The target is a DUF2023 domain-containing protein from Hyphomicrobiales.

Target sequence: MDVPEDVSLAQEAGWPPSPAVAVAEGCAAPVMRLFQHHVYEYGRGVRALFLMTLCRAELPLVLARLGRHGIDHFVQEVSPVKVNLFFGRPAFVAVARAVVTRPLNTLTAEEDFMLGTLLGYDKEQQCRRYLGRSGRGQPEEVALAAE

Starting binder: GKRRKIVVDIVVVLESEEEPLYLVFADVSEVEEEDGEVKEEVLGANIYKVKDFDEEALRAYVESVVEWLRKRFPLDIIVYVYTKEGVEELVYPN

Here is the predicted structure of the unmutated complex.
């Protein structure tokens, strides 16, 4: 037995029709679903700082949603077509803004560790990454040298 | 009390003045609020490249989106329209 009314509505294509004069279109649903998951974690207090690397074309919709939710943020240009979007609690965003003054791969070991910790990345992994980048990563060698 | 609604964000950005060419971003979410807890689910989101997207075209687009949503959801619809001039909130009660 068919469910005619539901089936009829389901046969209308996707989400609402494009503007009548559209010359191209692209799906933004995956980016917005990821973004909404971050907003959910933000509201639940699970994490306080988030980083999304976006195509520049995706930025306006995410910024509109951040504005509507009242969430602090800043954007770092990566290239003409890619940006890093940082958002979260005011204090976390303020520190991230102060740290993120250069391309992320050029940050000092200390800056990188601060940022990774604020982003809620795996702490053991962040510690190992810090030790490798700073050159301080060999406790047994340090202990031997002190003899 | 449970409250459910549809929220639409429509963002209009001028990409090139010469043609003129606009980027129009639209997302639709279902929002449920219960006892201070908010659940939001993205139903769809698209980016459109559009020529000559003036105020009349924008209003026609909003109307078409709302009409399409009313066929699917017996819920209040709130549309936020973002342009260079600011944000406008449009409320369409069920």
């Amino acid at each position: 037995m068919d469910v005619p009314e539901d089936v009829s509505l389901a046969q209308e294509a996707g989400w609402p029709p494009s503007p009548a004069v559209a010359v191209a279109e692209g799906c933004a649903a995956p980016v917005m679903r990821l973004f909404q998951h971050h907003v959910y974690e933000y509201g639940r207090g699970v994490r306080a700082l988030f980083l999304m690397t976006l195509c520049r074309a995706e930025l306006p919709l995410v910024l509109a949603r951040l504005g509507r939710h009242g969430i602090d943020h800043f954007v770092q240009e990566v290239s003409p077509v890619k940006v890093n979007l940082f958002f979260g609690r005011p204090a976390f965003v303020a520190v991230a803004r102060a740290v993120v003054t250069r391309p992320l791969n050029t940050l000092t070991a200390e800056e990188d560790f601060m940022l990774g910790t604020l982003l809620g990345y795996d702490k053991e992994q962040q510690c190992r990454r810090y030790l490798g980048r700073s050159g301080r990563g060999q406790p047994e060698e340090v202990a031997l040298a002190a003899e | 009390g449970k409250r459910r609604k549809i929220v639409v964000d429509i963002v209009v950005v001028l990409e090139s003045e010469e043609e003129p060419l606009y980027l129009v971003f639209a997302d639709v979410s279902e929002v449920e609020e219960e006892d201070g807890e908010v659940k939001e689910e993205v139903l769809g989101a698209n980016i459109y490249k559009v020529k000559d997207f003036d105020e009349e075209a924008l209003r026609a687009y909003v109307e078409s989106v709302v009409e399409w949503l009313r066929k699917r959801f017996p819920l209040d619809i709130i549309v936020y329209v973002y342009t260079k001039e600011g944000v406008e909130e449009l409320v369409y009660p069920n």

All structures and binding effects here are model predictions, and experiments might show something different.

## Trial 1: Leu43 and Ile47

What happens when the starting binder, our first template, takes the mutations L43M and I47L? The pair is predicted to diminish binding. Both sit in the binder's third strand, which pairs with a strand of the target. Leu47 keeps the backbone hydrogen bond to the target's Gly26 but loses isoleucine's packing against Ala28 and Glu58, while Met43 merely grazes the target. Isoleucine's branched shape may fit better, though the mutations are not tested apart.

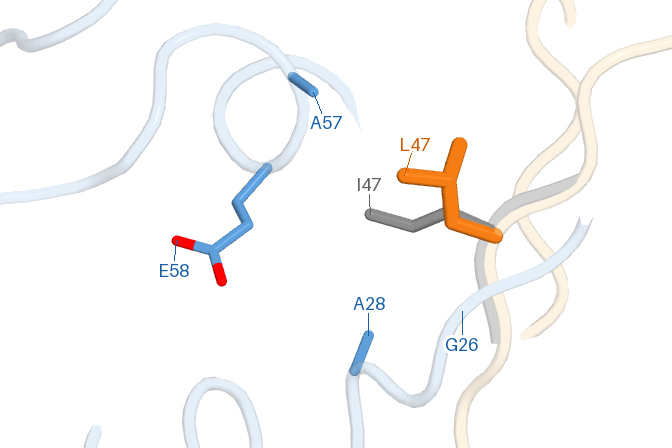
I47L near the target's Gly26, Ala28, Ala57 and Glu58, with the old side chain gray, the new one orange and target residues blue. In every panel, a dashed line is a polar contact in that particular model; some don't hold up in repeat predictions, and the text doesn't count them.

## Trial 2: Val11, Lys71 and Arg72

How does the binder fare with V11K, K71W and R72Y? By the model, it is far less likely to bind, and it cannot be placed reliably. Val11, in the first strand, normally rests on the target's Leu61, whereas the two helix positions have no lasting contact. A charge on that hydrophobic patch is a plausible culprit.

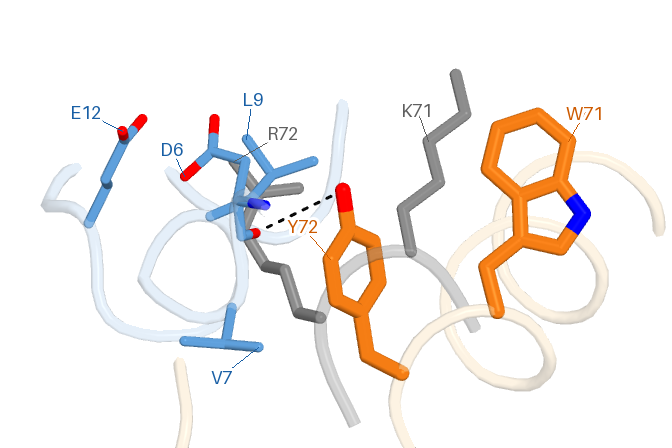
R72Y and K71W, with the target's Asp6, Val7, Leu9 and Glu12.

## Trial 3: Leu43 and Asn46

What do L43I and N46D do together? They come out far behind in the prediction. The binder's Leu43 and Asn46 only brush the target, and neither replacement holds a contact. Nearby, its Val42 loses a backbone hydrogen bond to the target's Arg33. The third strand may be sitting less well, but such light contacts do not fully explain the drop.

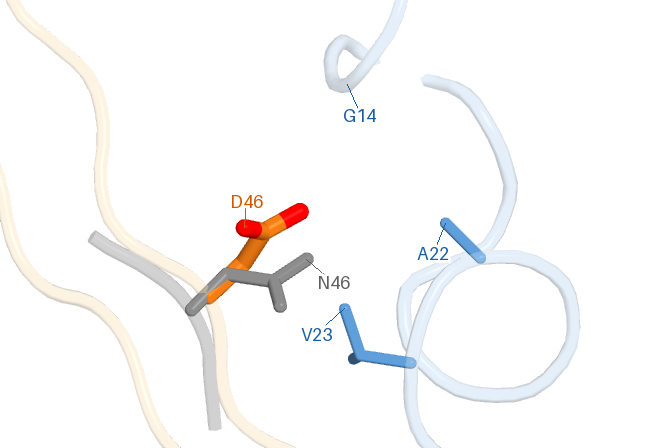
N46D with the target's Gly14, Ala22 and Val23, the old binder overlaid on the new pose.

## Trial 4: Glu37 and Lys49

Do E37G and K49R make a difference? They are predicted to be tolerated, with no clear gain, so the template stays. Gly37 gives up glutamate's salt bridge to the target's Arg44, suggesting that this link is dispensable. Arg49 keeps lysine's hydrogen bonds to the target's Val23 and Ala24, which are made by the backbone.

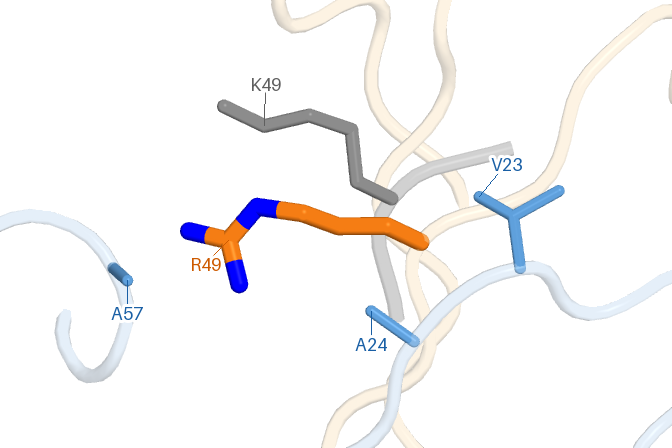
K49R near the target's Val23, Ala24 and Ala57.

## Trial 5: Phe25, Val28 and Ala45

Where do F25L, V28W and A45W leave the design? It is predicted to bind much more weakly. In the second strand, Leu25 retains only Leu61 of phenylalanine's target partners, and Trp28 lies against the target's Pro16 instead of Trp15. Trp45 still touches the target's Ala28, Ala29 and Met32, but alanine's backbone hydrogen bonds to Ala28 and Ala29 are gone. The bulky ring may pry the chains apart.

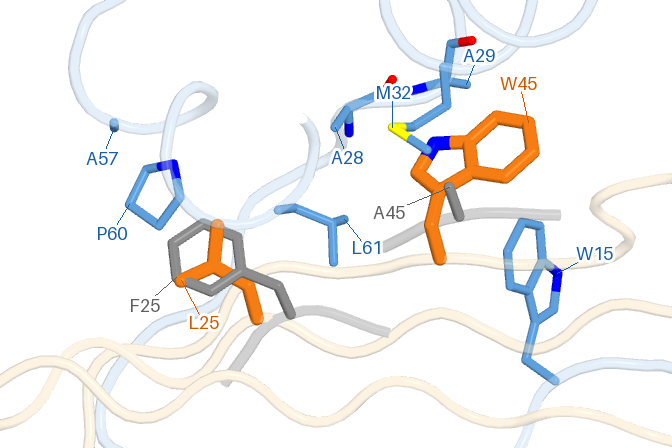
A45W and F25L among the target's Trp15, Ala28, Ala29, Met32, Ala57, Pro60 and Leu61.

## Trial 6: Lys49, Arg72 and Tyr82

What about K49R with R72W and Y82I? The combination is predicted to be severely damaging, and no dependable pose emerges. K49R was tolerated earlier, so suspicion falls on the others. Tyr82, in the fourth strand, ordinarily leans on the target's Ala64, which isoleucine may reach less well. Arg72 has no stable contact, though both variants that make it aromatic fare badly.

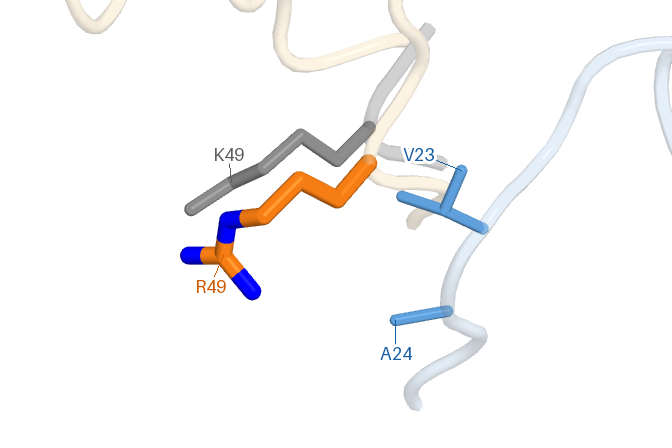
K49R beside the target's Val23 and Ala24.

## Trial 7: Asp27

What does D27A do on its own? It is predicted to boost binding, and this design becomes the template. Asp27, in the second strand, touches the target's Leu61 and forms a salt bridge with Arg65. Alanine keeps only the Leu61 contact. Stripping water from a charge beside a leucine probably costs more than the bridge repays, especially when the binder's Asp9 and Glu40 already pair with Arg65.

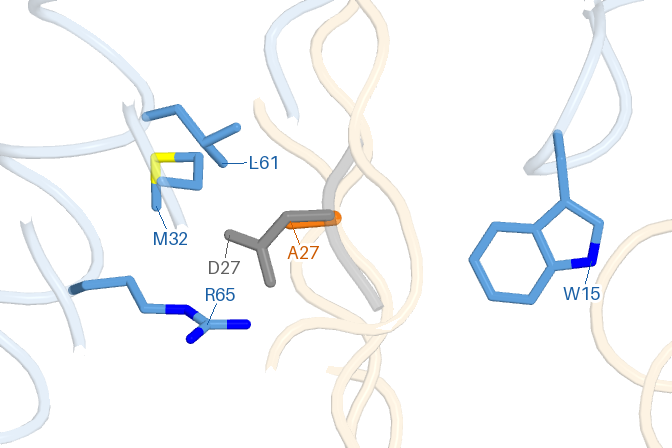
D27A with the target's Trp15, Met32, Leu61 and Arg65.

## Trial 8: Ala26 and Val31

How do A26L and V31A compare with the new template? They come out ahead in the prediction, and both are carried forward. The binder's Ala26 hardly reaches the target, whereas leucine settles against the target's Trp15 and Pro16, loop residues whose rings offer a nonpolar surface. Position 31 stays out of steady contact, so Leu26 is the likelier contributor, although it is not isolated.

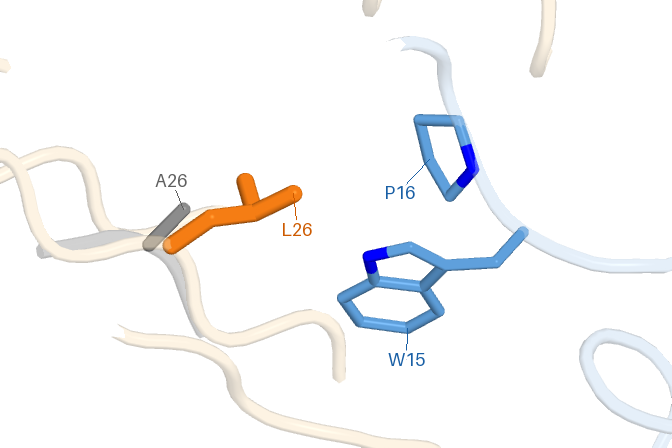
A26L beside the target's Trp15 and Pro16.

## Trial 9: Glu40 and Lys49

What follows from E40L and K49E? Predicted binding falls sharply. Leu40 still lies against the target's Gln36 but cannot form glutamate's salt bridges with Arg65 and Arg68. Glu49 preserves lysine's contacts with the target's Val23 and Ala24. The lost bridges are the visible explanation, though reversing the charge at position 49 could also matter.

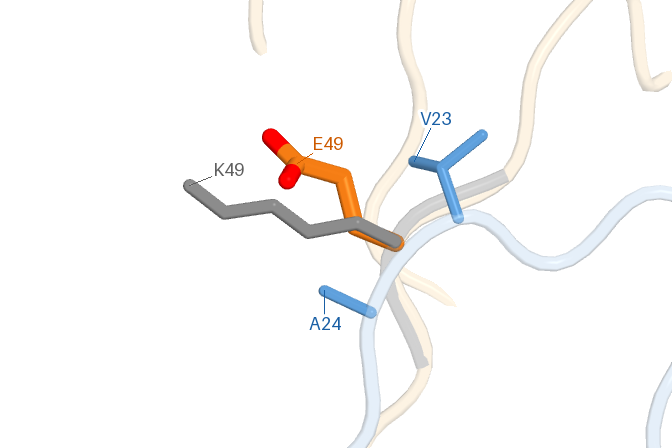
K49E next to the target's Val23 and Ala24.

## Trial 10: Lys39 and Lys49

Does pairing K39E with K49R change anything? The prediction is about level, and the template stands. Lys39 has no regular partner, and Glu39 only skims the target's Tyr40. Arg49 loses lysine's packing against the target's Val23 and Ala24 but keeps the backbone bonds, apparently at little cost.

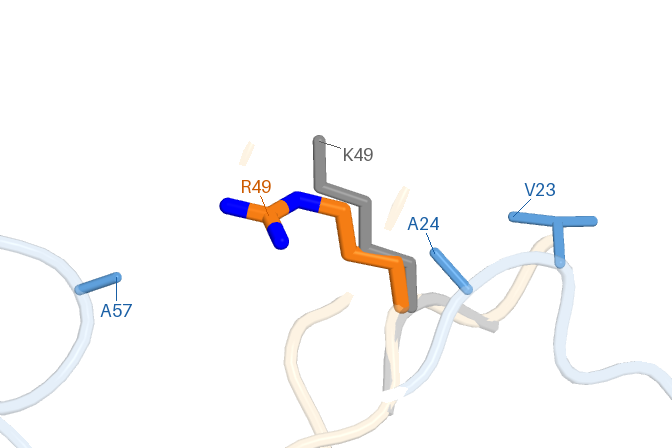
K49R with the target's Val23, Ala24 and Ala57.

## Trial 11: Tyr48, Phe73 and Tyr80

How does the model judge Y48E, F73Y and Y80N? This variant is much less likely to bind, by the model, and its pose shifts. The binder's Tyr48 hydrogen-bonds to the target's Trp15 and covers Ser18, Pro19, Ala22 and Glu25, while Glu48 rests on Pro17 instead. Asn80 all but loses tyrosine's contact with the target's Arg68, and Tyr73 makes no lasting contact. Removing broad aromatic surfaces probably unseats the binder.

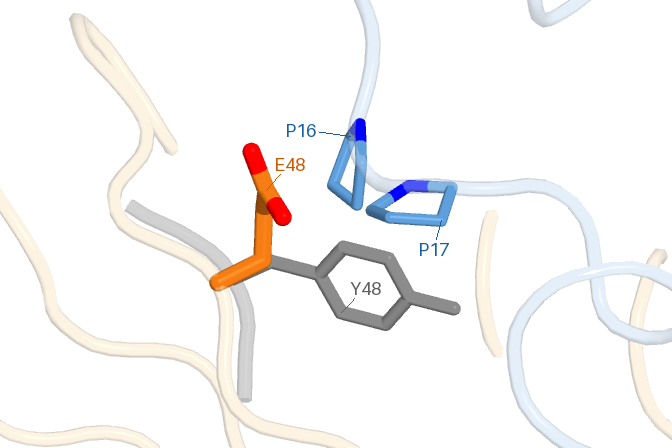
Y48E near the target's Pro16 and Pro17, the old binder overlaid on the new pose.

## Trial 12: Val13 and Val24

What is the effect of V13N and V24L? The design falls far behind in the prediction. Asn13 touches the target's Pro60, as valine does, and Leu24 makes fuller contact with the target's Pro19, so the contacts do not explain the result. Polar asparagine may suit the proline poorly, or losing strand-favoring valines may weaken the binder's sheet.

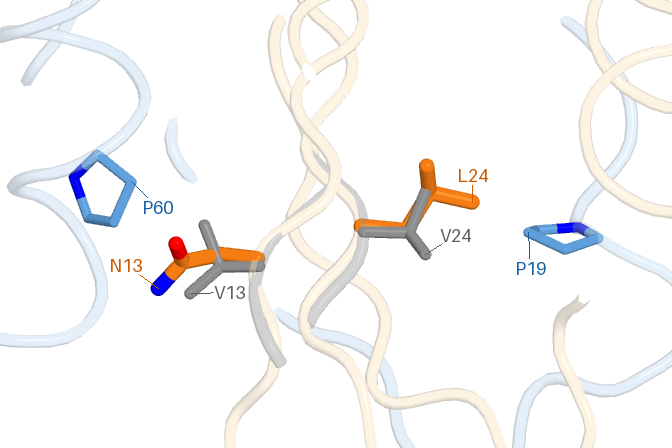
V13N and V24L with the target's Pro19 and Pro60.

## Trial 13: Glu40, Ala45 and Lys49

What comes of E40Q, A45S and K49Q? They are predicted to diminish binding greatly, leaving the binder's position uncertain. Glutamine lacks the charge that Glu40 offers the target's Arg65 and Arg68. Serine adds a hydroxyl where Ala45 meets the target's nonpolar Ala28 and Met32, and Gln49 removes a positive charge. Any of these could contribute.

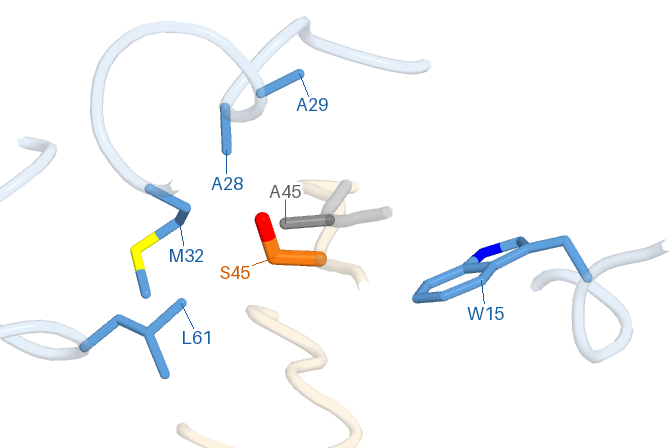
A45S among the target's Trp15, Ala28, Ala29, Met32 and Leu61.

## Trial 14: Lys49

What does K49R do alone? It is predicted to be neutral and is not kept. The backbone bonds to the target's Val23 and Ala24 persist, as does packing on Ala24, though not on Val23. Either long, positive side chain seems to serve.

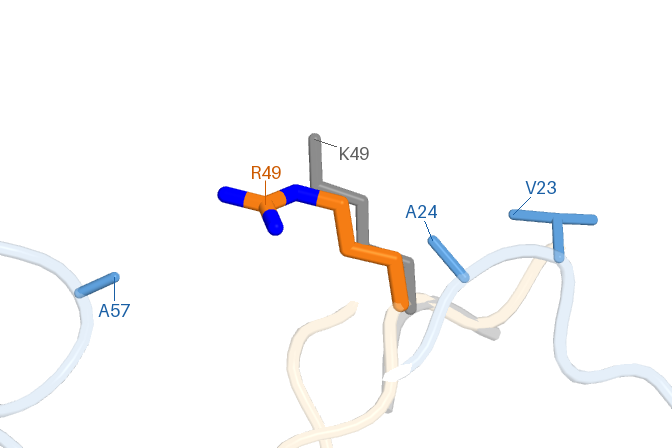
K49R alongside the target's Val23, Ala24 and Ala57.

## Trial 15: Lys39

And K39E by itself? Predicted binding is essentially unchanged, and so is the template. Glutamate makes glancing contact with the target's Tyr40, where lysine has no steady partner. This position seems too peripheral for its charge to count.

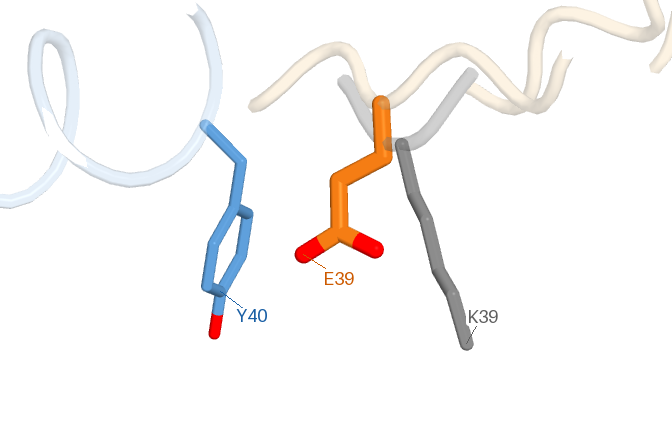
K39E near the target's Tyr40.

## Trial 16: Gly44, Asn46 and Tyr82

How do G44V, N46L and Y82L turn out? The variant is predicted to bind far more weakly. In this template, Asn46 packs against the target's Trp15 and hydrogen-bonds to Glu25, and Tyr82 hydrogen-bonds to the target's Arg68. The leucines lose these interactions. Val44 now presses on Trp15 while the binder's Leu26 and Val28 lose it, suggesting crowding where glycine left room.

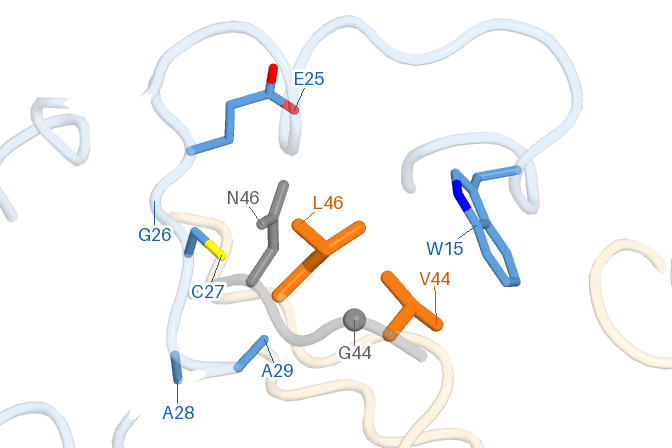
N46L and G44V with the target's Trp15 and the stretch from Glu25 to Ala29.

## Trial 17: Glu17, Phe25 and Lys39

What do E17P, F25A and K39E bring? They are predicted to be advantageous, and all enter the template. Phe25 spans the target's Ala57, Pro60 and Leu61. Alanine keeps only Leu61, but the binder's Leu23 picks up Ala57. Pro17 sits in a binder loop without steady target contact, and K39E was neutral alone. A closer fit or a stiffer loop might explain the gain, but the contacts do not settle it.

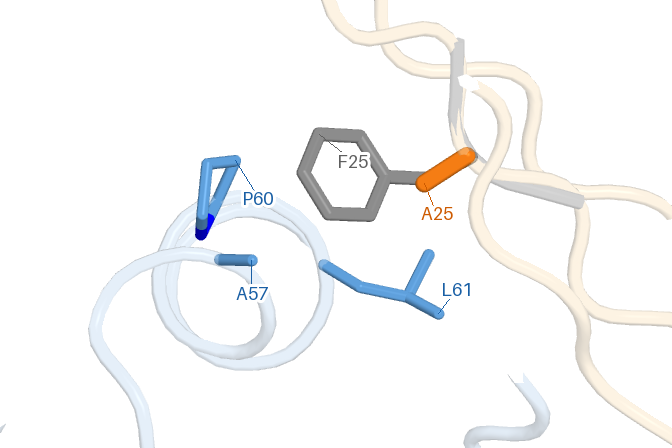
F25A facing the target's Ala57, Pro60 and Leu61.

## Trial 18: Asp9, Ala45 and Lys49

What happens with D9G, A45S and K49N? The design comes out far behind in the prediction, with no trustworthy pose. Glycine removes Asp9's means of bridging to the target's Arg65 and Arg68 and may loosen the first strand. As in trial 13, a serine at position 45 and an uncharged position 49 accompany the loss of an acid, so blame cannot be divided.

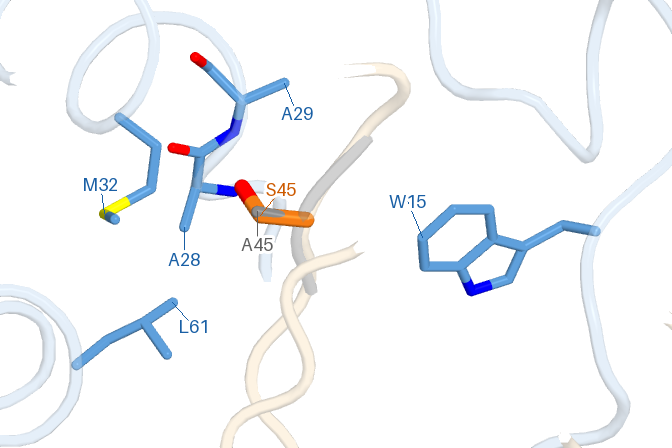
A45S with the target's Trp15, Ala28, Ala29, Met32 and Leu61, the variant overlaid on the earlier design's pose.

## The resulting design

The best design comes from trial 17 and carries E17P, F25A, A26L, D27A, V31A and K39E. It is predicted to bind much more tightly than the starting binder, with a confidently modelled interface.

Final binder: GKRRKIVVDIVVVLESPEEPLYLVALAVSEAEEEDGEVEEEVLGANIYKVKDFDEEALRAYVESVVEWLRKRFPLDIIVYVYTKEGVEELVYPN

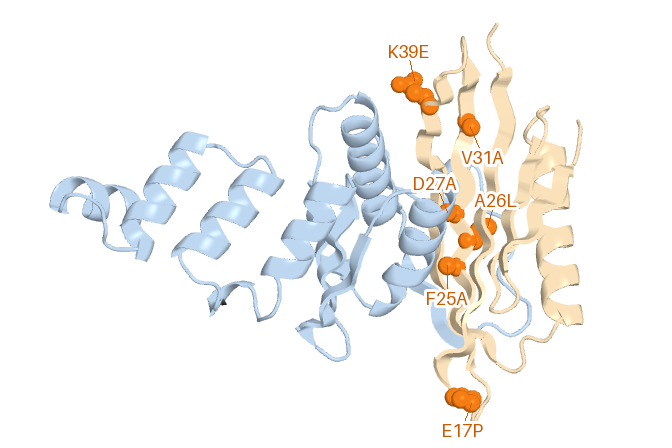
The final complex, with the target pale blue, the binder pale orange and side chains that differ from the start as orange spheres.

What does this target want? The predictions favor a binder strand whose Ala45, Ile47 and Lys49 hydrogen-bond through the backbone along the target's Val23 to Ala29. They favor glycine at binder position 44, alanine at 45, asparagine at 46, isoleucine at 47, and lysine or arginine at 49.

For the target's loop from Trp15 to Pro19, they favor nonpolar and aromatic cover from the binder's Leu26, Val28, Tyr48, Tyr61 and Trp68, though the last two are never varied. Against the target's Pro60 and Leu61, compact nonpolar side chains do well: Val11, Val13, Ala25 and Ala27. The target's Arg65 and Arg68 appear to want the acids Asp9 and Glu40, with the binder's Tyr80 and Tyr82 alongside Arg68.

The predictions discourage charge beside the target's Leu61, bulk at binder positions 44 and 45, and removal of those acids or interface tyrosines. Most of these preferences are inferred from combined mutations. The clearest single lesson is D27A, where predicted binding improves when a salt bridge beside a hydrophobic patch gives way to a small nonpolar side chain.